# Interface mutations in a nanobody against a DUF3850 domain-containing protein

A loop aspartate marked the site on the target, a DUF3850 domain-containing protein. It lay just beyond a helix and faced CDR2 of the starting nanobody (VHH), while a second target loop met the nanobody's framework.

Target sequence: MFRLWGKIWKDNHLLKDTVICDDSEDTRTHKIFRGLESICYEMDLGNPIWLESTVRHFKKHGKARFYQDNFIEQIDFDYLEIQVIEEDDE

Starting nanobody: QVQLQESGGGLVQPGSSLRLSCAASGFDIGKNHMHWVRQAPGKGPEWVSIIYAKRGSTNYATSVKGRFSISRDNPSKTLYLQMNSLRPEDSAVYYCARREPIGTPIRRPPLLIYRGQGTQVTVSS

Structure prediction before any mutation:
């Protein structure tokens, strides 16, 4: 089962988090984007922009961090972080 | 195809009110995050307000909070910005905007869509 963890951080404190589960037949990339959309809906956030730095960090560390520059709207936290914490068995 | 047309701008005195409209076509505004952004001469774009898809909660830039109100009418496909207590620093071209949906590969940044020419708001005594 695919699981995506979303976390809101401010001043090195975790303010809130959620886990999105996806057991559908789909690609990993689609599940990441759909999971991010679900996390953002729960947290009243617009879908963030993936900058080149965001993609590089995700590829290197398995985590994507979305700061103010990734959101069209003003945010009142430091960043949203997503992390794949469970992959599909295949 | 997605189209957005802003209207309702004008020349007003400080302290006045204006209501901007944004006519949308080619998509469902209730299922999309909708934004107002503004750009003053010689400055970069400034985000003003959002109304979130579906549940329709709202948020505002600190410079306009308490004075501006975003709303939508989904049947008429129209987004609004009510601007009260206008100040000279609110003078700008105002644009309504929608983000491209996330569905592109991670390596390709999405484009922000701006429609039309915008509508000019000028606040001057």
């Amino acid at each position: 089962m695919f699981r995506l963890w979303g976390k809101i951080w401010k001043d090195n404190h975790l303010l809130k988090d959620t886990v999105i589960c996806d057991d559908s037949e789909d690609t990993r990339t689609h599940k990441i984007f759909r999971g991010l959309e679900s996390i953002c809906y729960e947290m009243d956030l617009g879908n963030p922009i993936w900058l080149e730095s965001t993609v590089r960090h995700f590829k290197k560390h398995g985590k994507a961090r979305f700061y103010q520059d990734n959101f069209i709207e003003q945010i009142d936290f430091d960043y949203l972080e997503i992390q794949v914490i469970e992959e599909d068995d295949e | 195809q997605v189209q957005l047309q802003e209207s309702g701008g004008g020349l007003v005195q400080p302290g006045s009110s204006l209501r901007l409209s944004c006519a949308a076509s080619g998509f469902d505004i209730g299922k999309n995050h909708m934004h107002w952004v503004r750009q003053a001469p010689g400055k970069g774009p400034e985000w003003v307000s959002i109304i979130y898809a579906k549940r329709g909660s709202t948020n505002y830039a600190t410079s306009v909070k308490g004075r501006f109100s975003i709303s939508r009418d989904n049947p008429s496909k129209t987004l609004y910005l009510q601007m009260n207590s206008l100040r000279p620093e609110d003078s700008a071209v105002y644009y309504c905007a929608r983000r491209e949906p996330i569905g592109t590969p991670i390596r390709r940044p999405p484009l922000l869509i701006y429609r039309g020419q915008g509508t000019q708001v000028t606040v001057s005594s």

All structures and outcomes were computed, and none was measured. Each design added one mutation to the running best. Residues are numbered sequentially along each chain, not by an antibody convention.

## 1. H33→N

Relative to the starting design, H33→N in CDR1 was predicted to bind better. The histidine had rested against target G46, whereas the asparagine hydrogen-bonded to the backbone of target L45. A small amide plausibly suited this exposed stretch of main chain better than a ring.

CDR2 contacts also shifted. Binder A53 now met target Y41, and binder K54 gained packing and a salt bridge with target E42. Binder Y52 lost its hydrogen bond to the target D44 backbone, and binder R55 released target Y41. The mutation was carried forward.

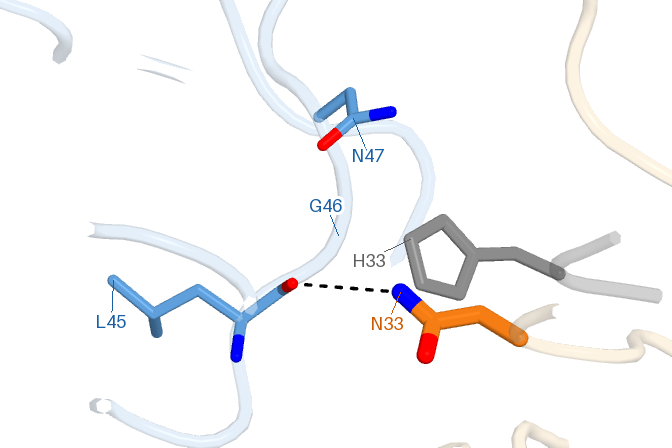
H33→N, with the old side chain in gray, the new one in orange and target L45, G46 and N47 in blue. Only one of the repeated predictions is pictured each time, with dashes for its possible hydrogen bonds; the text follows the consensus of the predictions, so the two can differ.

## 2. I50→K

The predicted effect of I50→K in CDR2 was a large loss of affinity. The isoleucine had packed against target E73, and with lysine the nanobody could not be placed reliably. Although a lysine might be expected to pair with that glutamate, the position may instead require compact nonpolar packing. Isoleucine was kept.

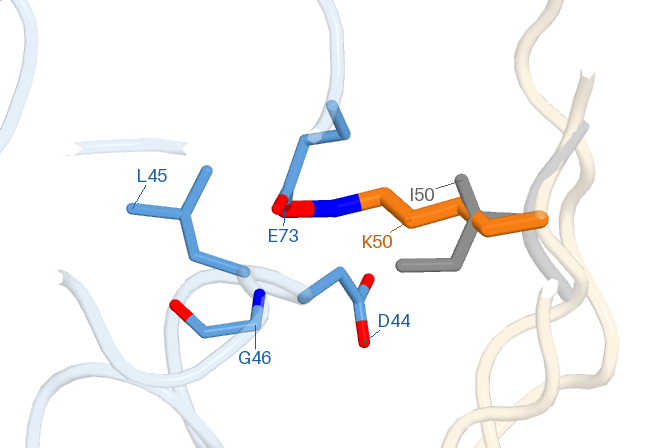
I50→K, shown with target D44, L45, G46 and E73.

## 3. I106→T

In CDR3, I106→T made little difference to modelled binding. The isoleucine had lain against target W50, which the smaller, more polar threonine only grazed, and binder I102 lost contact with target F33. These hydrophobic contacts apparently contributed little. The mutation was not adopted.

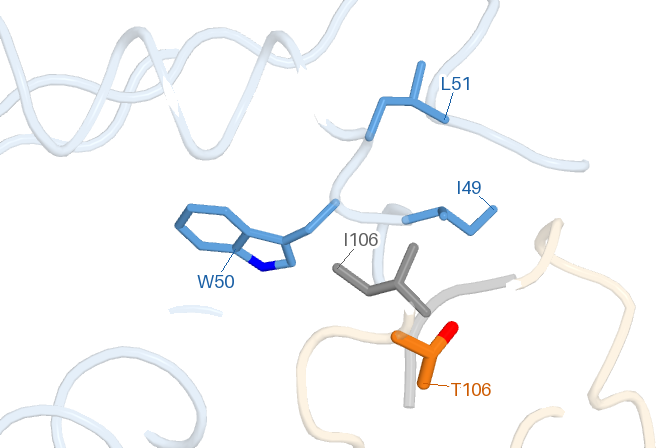
I106→T, shown with target I49, W50 and L51.

## 4. R99→Q

Carrying R99→Q in CDR3, the modelled complex appeared less stable than the running best. Glutamine preserved the arginine's hydrogen bond to the target N47 backbone and its packing against target I72, so the local contacts did not explain the decline.

Elsewhere, binder Y52 and R55 recovered some of their starting contacts, while binder N33, A53 and K54 lost interactions with target L45, Y41 and E42, respectively. This partial return to the starting arrangement may have been the cost. The running best was unchanged.

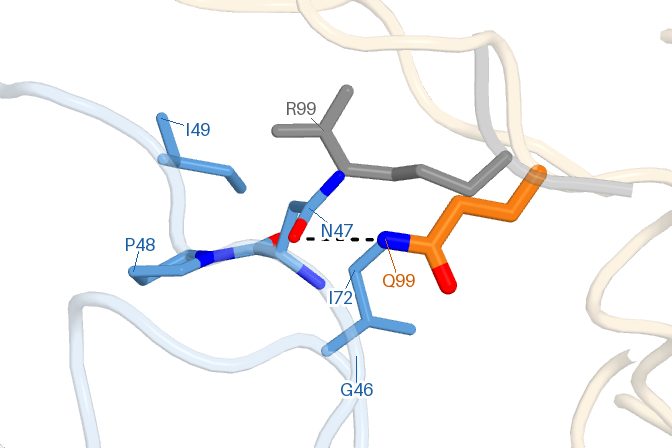
R99→Q, shown with target G46, N47, P48, I49 and I72.

## 5. R55→K

The design with R55→K in CDR2 was computed to bind more weakly than the running best. The arginine had formed salt bridges with target E42 and D44, hydrogen-bonded to the E42 backbone and packed against D44. Lysine retained only the packing. Positive charge alone therefore seemed insufficient, probably because an amine cannot span several acceptors as the broad guanidinium group can. Arginine was retained.

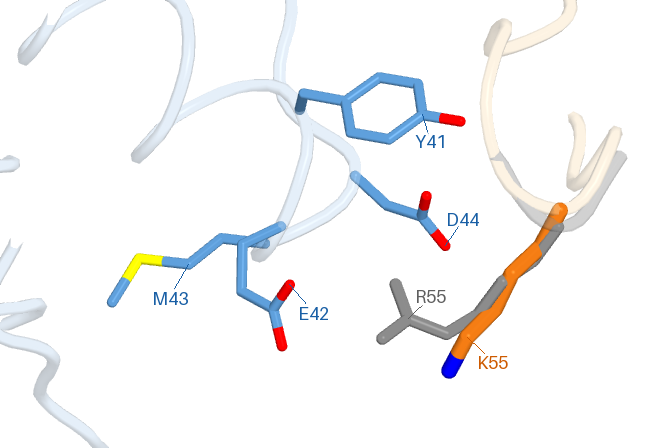
R55→K, shown with target Y41, E42, M43 and D44.

## 6. P110→W

Relative to the running best, P110→W in CDR3 was predicted to bind worse. The proline had only brushed target I49 and I72, and the tryptophan found no lasting partner. Binder R99 and I113 gained packing against target I49 and I72, respectively. However, binder A53 left target Y41, binder I102 left target N47, and binder R55 lost its salt bridge to target E42. Proline restricts the backbone, so its value may have lain in shaping the loop. It was kept.

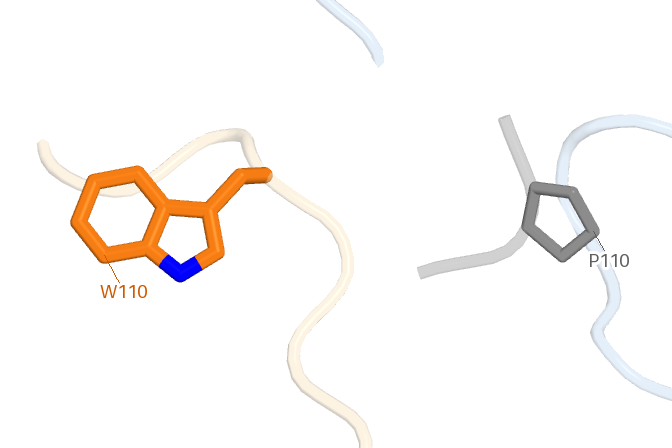
P110→W, with the previous binder superimposed on the new pose and no target residue near enough to draw.

## 7. I106→L

The prediction for I106→L in CDR3 was essentially neutral for affinity. Leucine did not maintain the isoleucine's contact with target W50 or settle against any other target residue. Together with the threonine design, this suggested that the contact was dispensable. The mutation was not carried forward.

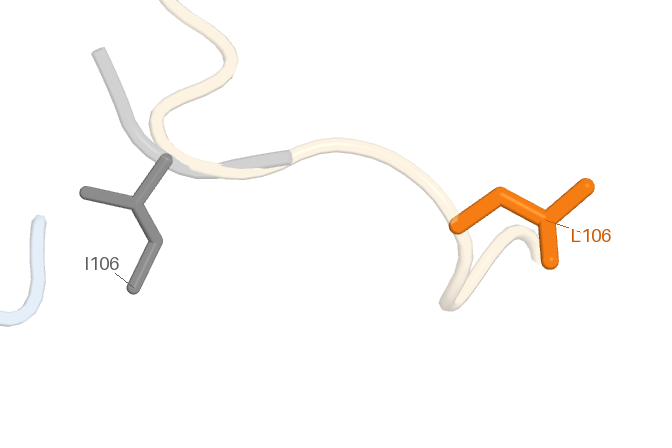
I106→L, with the previous binder overlaid on the new pose and no target residue within drawing range.

## 8. N59→S

In CDR2, N59→S left predicted binding about the same. The asparagine had hydrogen-bonded to the backbone of target Q74, which the shorter serine scarcely reached. Hydrogen bonds that compete with water often yield little net benefit, and this may have been such a case. Asparagine remained in place.

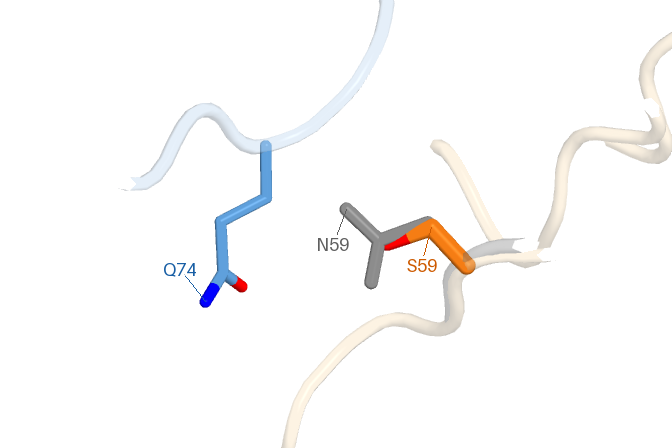
N59→S, shown with target Q74.

## 9. S57→I

With S57→I in CDR2, the computed complex appeared far less stable than the running best. The serine had hydrogen-bonded to target D44, whereas isoleucine merely pressed against it. Binder R55 also lost its packing against D44 and its salt bridge to target E42. A branched hydrocarbon probably deprived the carboxylate of a polar partner and disturbed the neighboring arginine. Serine was retained.

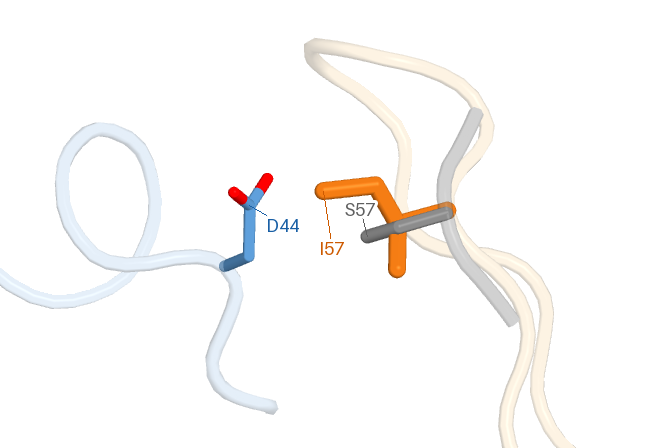
S57→I, shown with target D44.

## 10. R55→N

The nanobody bearing R55→N was expected to bind far more weakly than the running best. No dependable pose emerged, so its contacts could not be assigned. Asparagine is short and neutral, and presumably could not replace the arginine's salt bridges to target E42 and D44. The milder decline with lysine was consistent with a need for reach and charge as well as guanidinium geometry. The mutation was set aside.

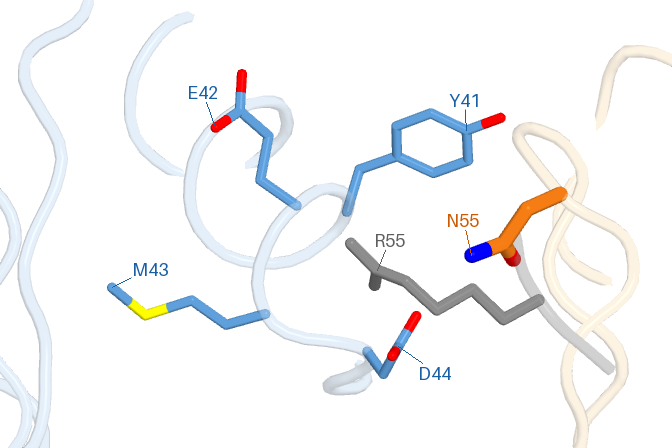
R55→N, shown with target Y41, E42, M43 and D44.

## 11. Y52→L

Compared with the running best, Y52→L in CDR2 was predicted to bind far worse. The tyrosine had linked the two target loops, packing against D44 and L45 while hydrogen-bonding to E73. The placement of the leucine design was uncertain. Leucine offers neither a flat ring nor a hydroxyl, and either loss could have mattered. Tyrosine was kept.

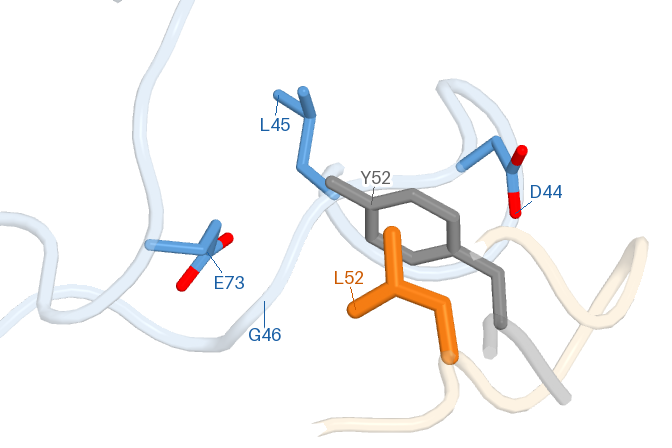
Y52→L, shown with target D44, L45, G46 and E73.

## 12. Y52→W

The computed effect of Y52→W was a sharp reduction in affinity. This design also lacked a well-defined binding mode. Tryptophan is aromatic, but it is bulkier than tyrosine and has no hydroxyl to offer target E73. Taken together, the leucine and tryptophan designs suggested that this position needed tyrosine's particular shape and polar tip. The running best stood.

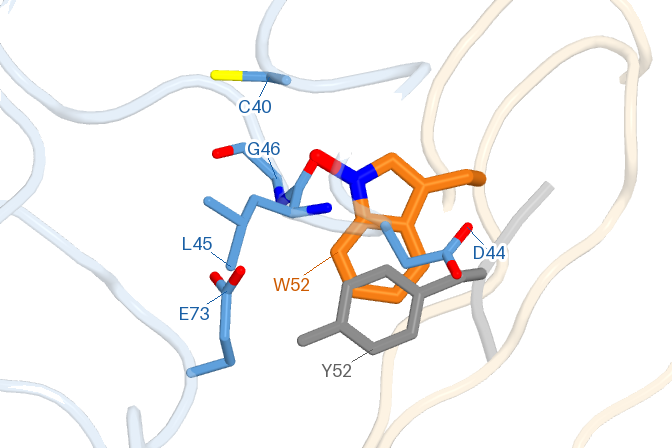
Y52→W, shown with target C40, D44, L45, G46 and E73.

## 13. A53→V

At the adjacent CDR2 position, A53→V hurt modelled binding. Valine met target Y41 as alanine had, but binder R55 lost its salt bridge to target E42, and binder I102 withdrew from target F33 and N47. The added bulk may have nudged the nanobody enough to loosen contacts in both CDR2 and CDR3. Alanine was retained.

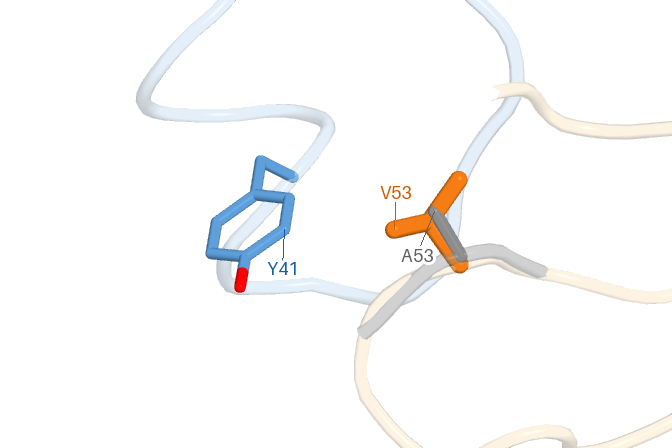
A53→V, shown with target Y41.

## 14. K54→W

Carrying K54→W in CDR2, the predicted complex appeared much less stable than the running best. The lysine had lain along target Y41 and E42 and formed a salt bridge with the latter. With tryptophan, the nanobody's position could not be established. A rigid, neutral ring cannot make that ion pair and may also have crowded the helix. The mutation was not adopted.

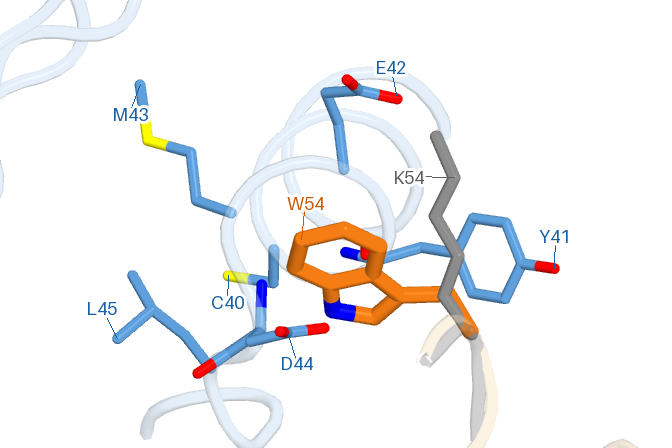
K54→W, with the variant superimposed on the earlier design's pose beside target residues C40 through L45.

## 15. N33→Y

The design with N33→Y in CDR1 was computed to bind far more weakly than the running best. Tyrosine packed against target G46 and N47 in place of the hydrogen bond to the target L45 backbone, and binder R55 lost its salt bridge to target E42. Histidine and tyrosine thus both ranked below asparagine, suggesting that this loop rewarded a compact polar partner over ring packing. Asparagine was kept.

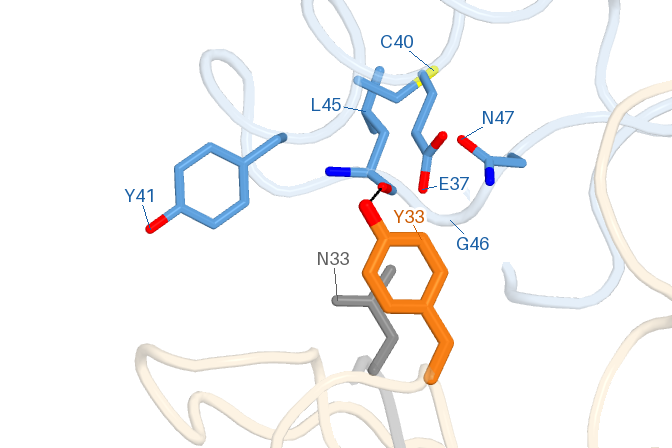
N33→Y, shown with target E37, C40, Y41, L45, G46 and N47.

## 16. R99→E

Relative to the running best, R99→E in CDR3 was predicted to bind far better. Glutamate kept the hydrogen bond to the target N47 backbone and packed against target G46 and N47 instead of I72. It also lay near target E73, a like-charge pairing that is ordinarily unfavorable.

The contacts did not fully explain so large a gain. Because the similarly sized glutamine had ranked below arginine, neither shortening the side chain nor removing its positive charge appeared sufficient. The carboxylate itself may have helped, perhaps as a stronger acceptor for backbone amides. The mutation was carried forward.

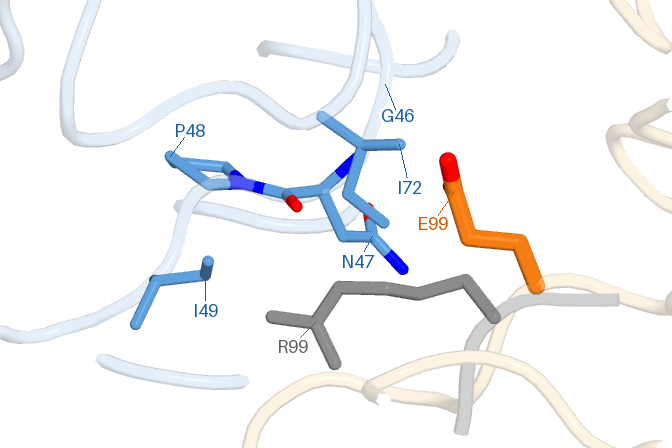
R99→E, shown with target G46, N47, P48, I49 and I72.

## Final design and interface preferences

The best design overall combined H33→N and R99→E. It ranked far above the starting nanobody, and its interface was predicted with confidence.

Final nanobody: QVQLQESGGGLVQPGSSLRLSCAASGFDIGKNNMHWVRQAPGKGPEWVSIIYAKRGSTNYATSVKGRFSISRDNPSKTLYLQMNSLRPEDSAVYYCAREEPIGTPIRRPPLLIYRGQGTQVTVSS

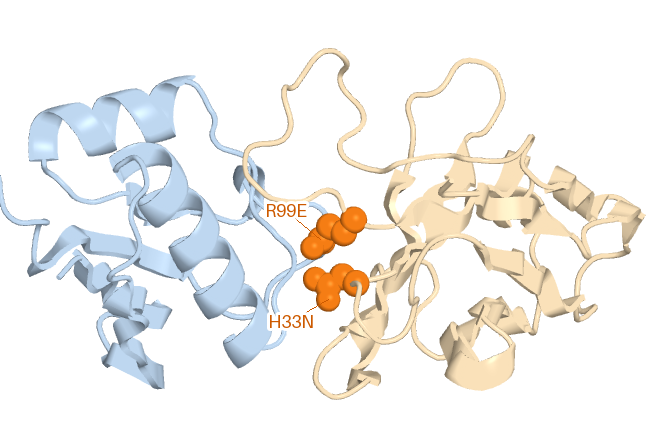
The whole final complex, with the target in pale blue, the binder in pale orange and the side chains of binder N33 and E99 as orange spheres.

The predictions favored a CDR2 closely matched to the acidic patch around target E42 and D44. On the binder, this meant lysine at 54 and arginine at 55 for salt bridges, a small hydroxyl at 57, a small side chain at 53, and tyrosine at 52 to bridge the target loops. Along the target backbone from L45 to N47, they favored asparagine at binder position 33 and glutamate at 99.

Against target I72 to Q74, isoleucine was preferred to lysine at binder position 50. Binder H35, W47, T62 and L112 also contacted this loop but were never varied. Binder positions 59 and 106 tolerated the substitutions tried.

The changes to avoid, according to the predictions, were added bulk at binder positions 33, 53, 54 and 110, a hydrophobic side chain at 57, and seemingly conservative replacements of Y52 or R55. Charge matching alone was a poor guide: near target E73, lysine at binder position 50 was strongly disfavored, whereas glutamate at 99 was strongly favored.